User: The target is a zinc finger DksA/TraR C4-type domain-containing protein from an unclassified Helicobacter.

Target sequence: MRHLEILKLGDVLNERLKHLEGISLAQTRHIKELNGQDIRDNADAVFLRSQIRLETSVLEKYHTEISEIKNSLKKIETKIYGVCEMCDDDISIERLRLKPHAKYCTSCRTIYEDHKSKEEL

Starting nanobody, numbered sequentially: QVQLVESGGGLVQAGGSLRLSCAASESSISDYAAGWFRQAPGPEREFVATITADGDETYYRNSVKGRFTISRDNAKNTVYLQMNNMKPEDTAVYYCAAWDPSRLSINDEDDYWGQGTQVTVSS

The two are predicted to dock like this:
Amino acid sequence: MRHLEILKLGDVLNERLKHLEGISLAQTRHIKELNGQDIRDNADAVFLRSQIRLETSVLEKYHTEISEIKNSLKKIETKIYGVCEMCDDDISIERLRLKPHAKYCTSCRTIYEDHKSKEEL
Amino acid sequence: QVQLVESGGGLVQAGGSLRLSCAASESSISDYAAGWFRQAPGPEREFVATITADGDETYYRNSVKGRFTISRDNAKNTVYLQMNNMKPEDTAVYYCAAWDPSRLSINDEDDYWGQGTQVTVSS
């Protein structure tokens, strides 16, 4: 039953949210520690700056996924989760299991990606 | 034990506006999410707009986005749907619903529904 499958996805999303929030907090602390180190020579400065940039990029990806999960959980709570934002049809449960934050059904996603590809050419 | 009563339906010309009201009684709906759903002849009931208990988030069916606005006044225990620039395809029976977002039931047994109000949009 579709309603039950959506609730199961909600449980999975809640567990992932808790995990991501935990590792995001730990990585934020680590980046602060790196930023507090004294720079003693050019090689140390280059390496440290590189490391901070990499870890900041990863942290940004965590924050993006956290935001997507929170939005999807809110949609579940308000009974609109899994509705295609282009055609208003239901997004298949199979697609939502693979891409829980999908905004479009498969056919509308294809139309969106075709439009985007033509703009880049 | 929440009772929902819709009002404000009727006949309107295309391009016109209507405002639906959903008055709750017996109990407060301030802790409940709420929404408007509609049913045209034949197809199943479809969501139109939903709103969180505190009113911070609203969600709309794509075909009504920009034309319809859901709102709530928890002090009056009432949920509203402002429908502007109406089209014949908006013709349906409109239902108000409320539910506890923290206790979503497996079969929607704890959801509260109004009796429905007819909205007809003529060309």

Reply: All structures and effects on binding described here come from computational prediction, not laboratory measurement.

User: The first trial changes the binder's CDR3: P to R at position 101 and S to T at position 105. P101 rests against target E77, and the S105 backbone hydrogen-bonds to target H3. Would this make the binder better?

Reply: Probably not; it looks unchanged. Both contacts persist, and binder D56 gains a salt bridge to target K74. A backbone bond needs no particular side chain, which may explain the tolerance at 105.

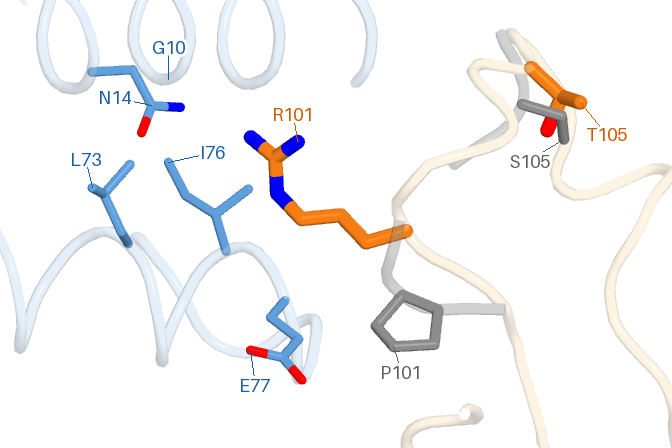
P to R at 101 and S to T at 105 near target I76 and E77, with old side chains gray, new ones orange and target residues blue. Only one of the repeated predictions is pictured each time, with dashes for its possible hydrogen bonds; only those that persist from model to model count as bonds in the text.

User: In CDR2, Y59 lies against target K74, T78 and I80. With Y to D at position 59, should we expect improvement?

Reply: No, expect a decline. The variant has no reliable predicted placement. A short, charged side chain probably cannot replace a ring covering those residues' nonpolar parts.

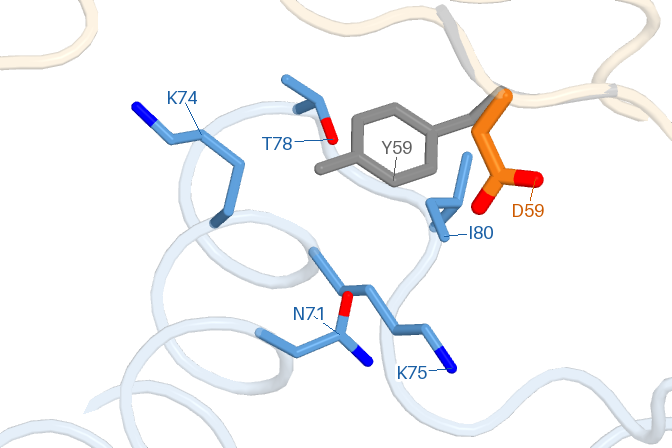
Y to D at 59, overlaid on the earlier pose, with target K74, T78 and I80.

User: Take Y to F at position 59, with I to Y at position 106 in CDR3, where I106 grazes target M1 and H3. How does this variant bind compared with the incumbent, our best design so far?

Reply: It is predicted to bind more tightly and becomes the incumbent. F59 keeps the old contacts and adds target K75, Y106 packs against target H3, and binder E57 forms a salt bridge with target K74. Either ring could contribute.

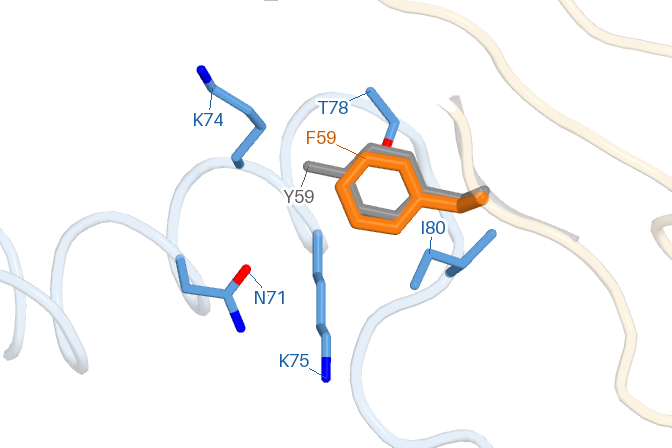
Y to F at 59, with target K74, K75, T78 and I80.

User: In CDR2, T52 brushes target K74 and T78, and D56 brushes K74. True or false: T to D at position 52 with D to W at position 56 changes binding very little.

Reply: False; predicted binding deteriorates, and no dependable pose emerges. Added charge at 52 or bulk at 56 may be responsible, but such light contacts explain little.

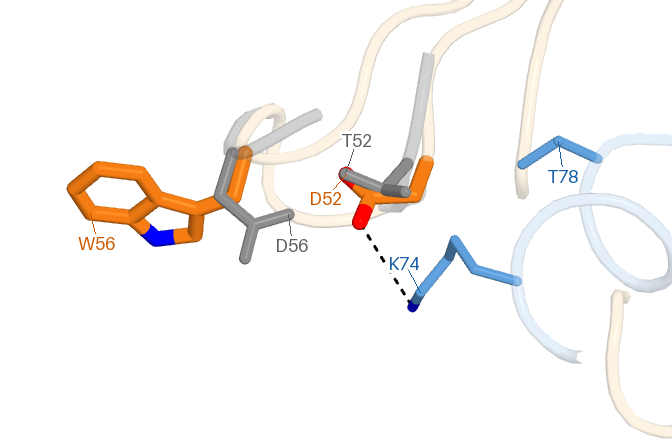
T to D at 52 and D to W at 56, with target K74 and T78.

User: T50 in CDR2 touches target T78 and hydrogen-bonds to its backbone, while F59 covers target K74, K75, T78 and I80. Is T to S at position 50 with F to I at position 59 an improvement?

Reply: No, it is predicted to be a large step backward, with the pose left uncertain. Losing a methyl group and a flat ring together may leave the patch around target T78 poorly filled.

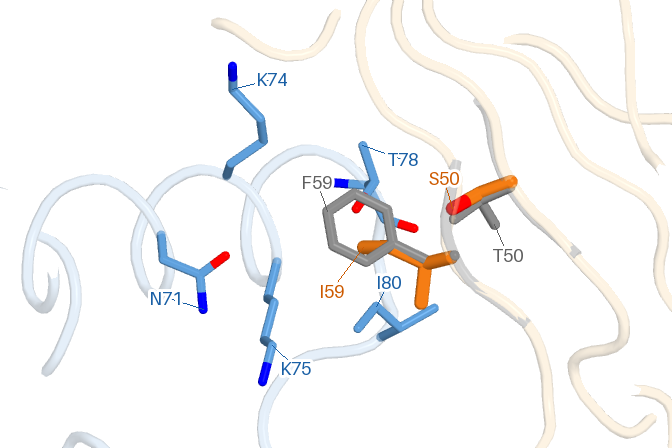
T to S at 50 and F to I at 59, overlaid on the earlier pose, with target K74, T78 and I80.

User: Would F to Y at position 59, on that same patch, plus D to N at position 108 make the binder better? D108, in CDR3, has no stable target contact.

Reply: Probably not; it looks unchanged. Y59 gives up target K75, and N108 only grazes target K79. Either ring seems acceptable here, hinting that Y106 mattered in the earlier gain.

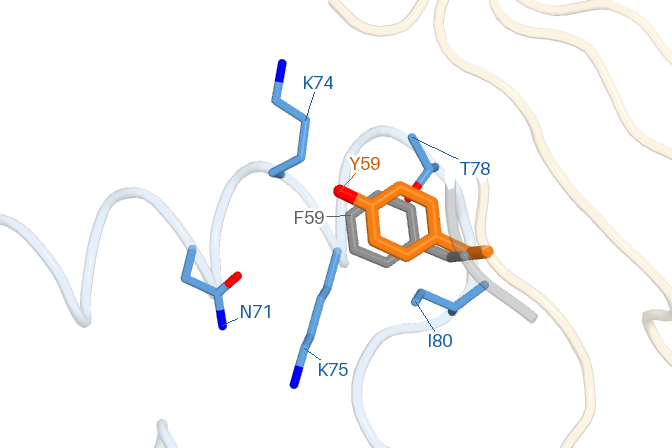
F to Y at 59, with target K74, K75, T78 and I80.

User: In the incumbent, S105 has no lasting target contact. Should we expect S to G at position 105 to help?

Reply: No, expect no meaningful change. The G105 backbone hydrogen-bonds to target H3 and binder L104 reaches target K79, while binder E57 loses its salt bridge. The serine side chain apparently contributes little.

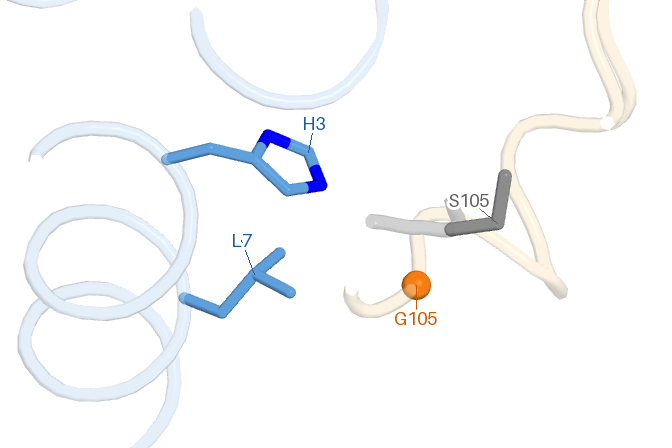
S to G at 105, with target H3 and L7.

User: D111 in CDR3 forms a salt bridge with target K79. How does D to H at position 111 compare with the incumbent?

Reply: It is predicted to bind more weakly. H111 still touches K79, but the salt bridge is gone. This lone mutation suggests that the lysine needs a negatively charged partner.

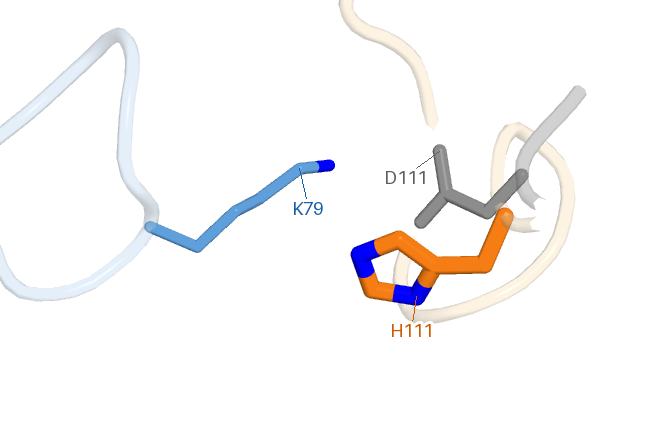
D to H at 111, with target K79.

User: True or false: F to L at position 59, replacing the ring over target K74, K75, T78 and I80, changes binding very little.

Reply: False; predicted binding deteriorates sharply, and the binder cannot be placed with confidence. Leucine is hydrophobic too, so the site probably needs the broad, flat shape that F and Y share.

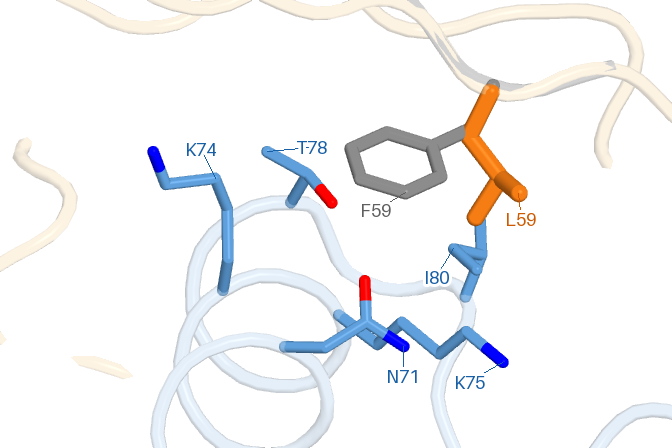
F to L at 59, overlaid on the earlier pose, with target K74, K75, T78 and I80.

User: Consider T to L at position 52, L to Y at position 104 and D to E at position 111. T52 skims target K74 and T78, L104 in CDR3 nestles against target L7, I76 and E77, and D111 pairs with target K79. Is this an improvement?

Reply: No, it is a predicted step backward. L52 packs against T78, E111 keeps the salt bridge, and framework hydrogen bonds around target E85 to D88 rearrange. Y104 has no consistent target contact, making lost leucine packing a plausible cause, though it is not isolated.

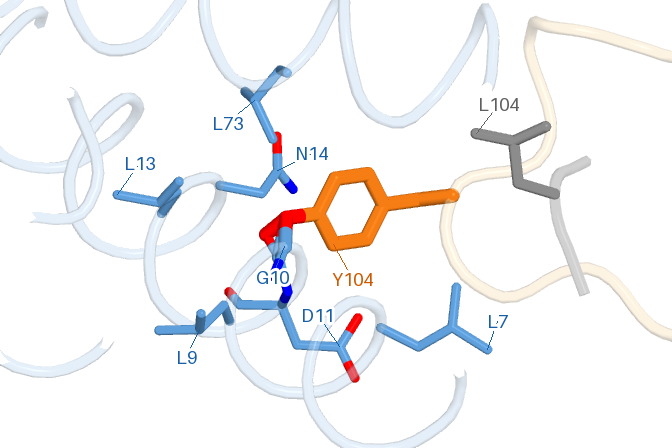
L to Y at 104, with the old binder overlaid on the new pose, near target L7, G10 and L73.

User: Would S to E at position 105 with Y to E at position 106 make the binder better? S105 makes no steady contact, and Y106 leans on target H3.

Reply: Probably, yes, and this becomes the incumbent. The E105 backbone hydrogen-bonds to H3, which E106 only brushes. Binder T52 settles against target T78, and binder E57 loses its salt bridge. These contacts do not clearly explain the predicted gain, but the ring at 106 appears replaceable.

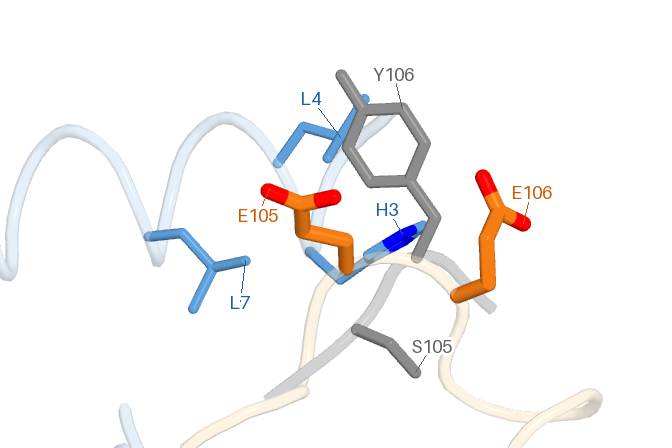
S to E at 105 and Y to E at 106, with target H3, L4 and L7.

User: T50 now packs against target T78 and hydrogen-bonds to its backbone and side chain. With T to V at position 50, should we expect improvement?

Reply: Yes, improvement is expected, and V50 is carried forward. It gives up the hydrogen bonds and packs against target T78 and I80. Binder F59 leaves T78, while binder L104 and N107 reach target K79 and H3, respectively. Valine swaps a hydroxyl for a methyl at similar size, so this spot seems to favor nonpolar packing.

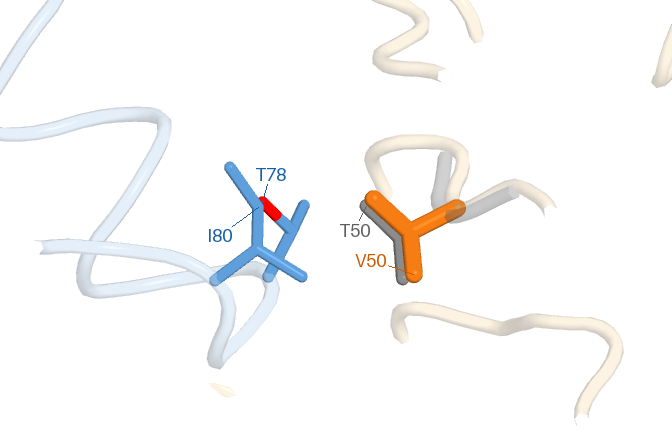
T to V at 50, with target T78 and I80.

User: V50 touches target T78 and I80, and F59 touches target K74, K75 and I80. How does V to T at position 50 with F to Y at position 59 compare?

Reply: It is predicted to bind far more weakly. T50 regains its bond to the T78 backbone but loses I80, Y59 trades K74 for T78, and the new L104 and N107 contacts vanish. Undoing the valine probably costs binding, and the tyrosine, though tolerated earlier, may add to the loss.

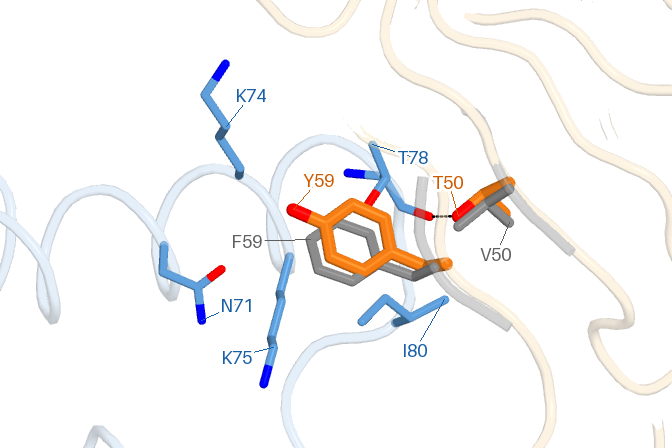
V to T at 50 and F to Y at 59, with target K74, K75, T78 and I80.

User: In CDR2, I51 grazes target T78 and E57 lies against target K74, while E105 in CDR3 now touches target L7. True or false: I to V at position 51, E to Y at position 57 and E to W at position 105 together change binding very little.

Reply: False; predicted binding improves, giving a new incumbent. V51 and Y57 keep their predecessors' contacts, while W105 spreads across target H3, I6, L7 and K79. Binder T52 and L104 add target K74 and E77, respectively, though D56 loses a salt bridge and N107 its contact. The tryptophan's broad packing is an appealing explanation, but credit cannot be assigned.

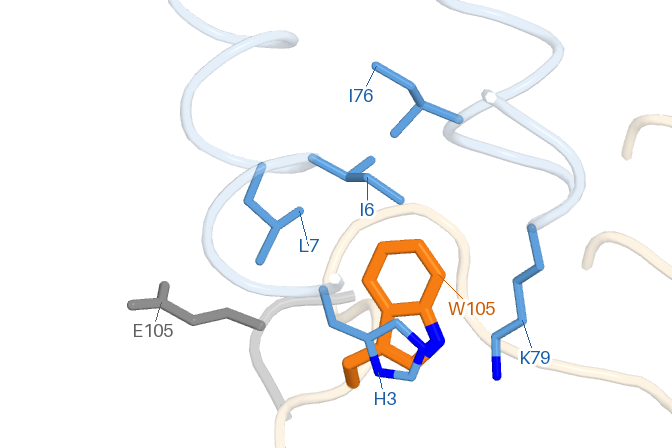
E to W at 105, with the old binder overlaid on the new pose, near target H3, I6, L7 and K79.

User: V50 sits against target T78 and I80, and Y57 against target K74. Is V to F at position 50 with Y to W at position 57 an improvement?

Reply: No, the prediction is a large step backward, with no trustworthy pose. Both side chains grow, and either could crowd the target helix.

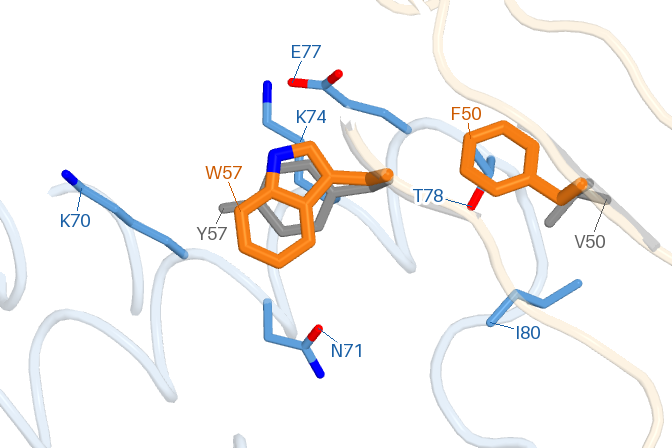
V to F at 50 and Y to W at 57, overlaid on the earlier pose, with target K74, T78 and I80.

User: Which design comes out best, and what does this target want?

Reply: The best carries V50, V51, Y57, F59, W105 and E106. It is predicted to bind far better than the starting nanobody, with a confidently modelled interface.

Its sequence: QVQLVESGGGLVQAGGSLRLSCAASESSISDYAAGWFRQAPGPEREFVAVVTADGDYTFYRNSVKGRFTISRDNAKNTVYLQMNNMKPEDTAVYYCAAWDPSRLWENDEDDYWGQGTQVTVSS

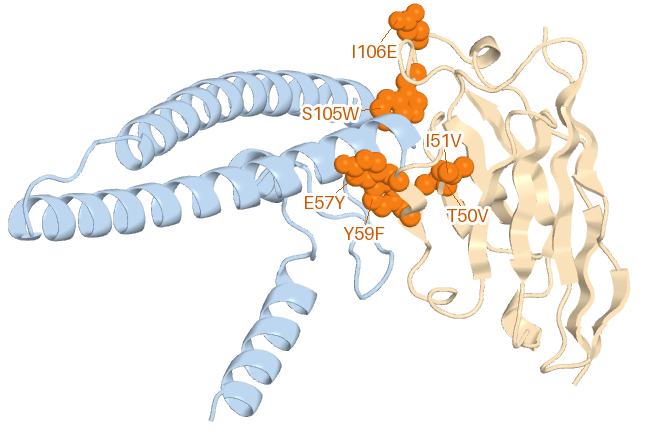
The final complex, with the target pale blue, the binder pale orange and side chains that differ from the start as orange spheres.

The predictions favor a compact nonpolar residue at binder position 50 against target T78 and I80, an aromatic ring at 59 over target K74, K75 and I80, and an acid at 111 for target K79. With less certainty, they favor L104 and W105 against the target's N-terminal helix, and Y57 beside target K74.

Other contacts come from residues never varied: binder W99 on target E77 to K79, framework F47 on target I80 and V83, and framework R61 and N62 around target E85 to D88.

The predictions argue against D or L at 59 and H at 111. S or F at 50, D or L at 52, W at 56 or 57, I at 59 and Y at 104 also merit caution, though each appears only alongside other mutations.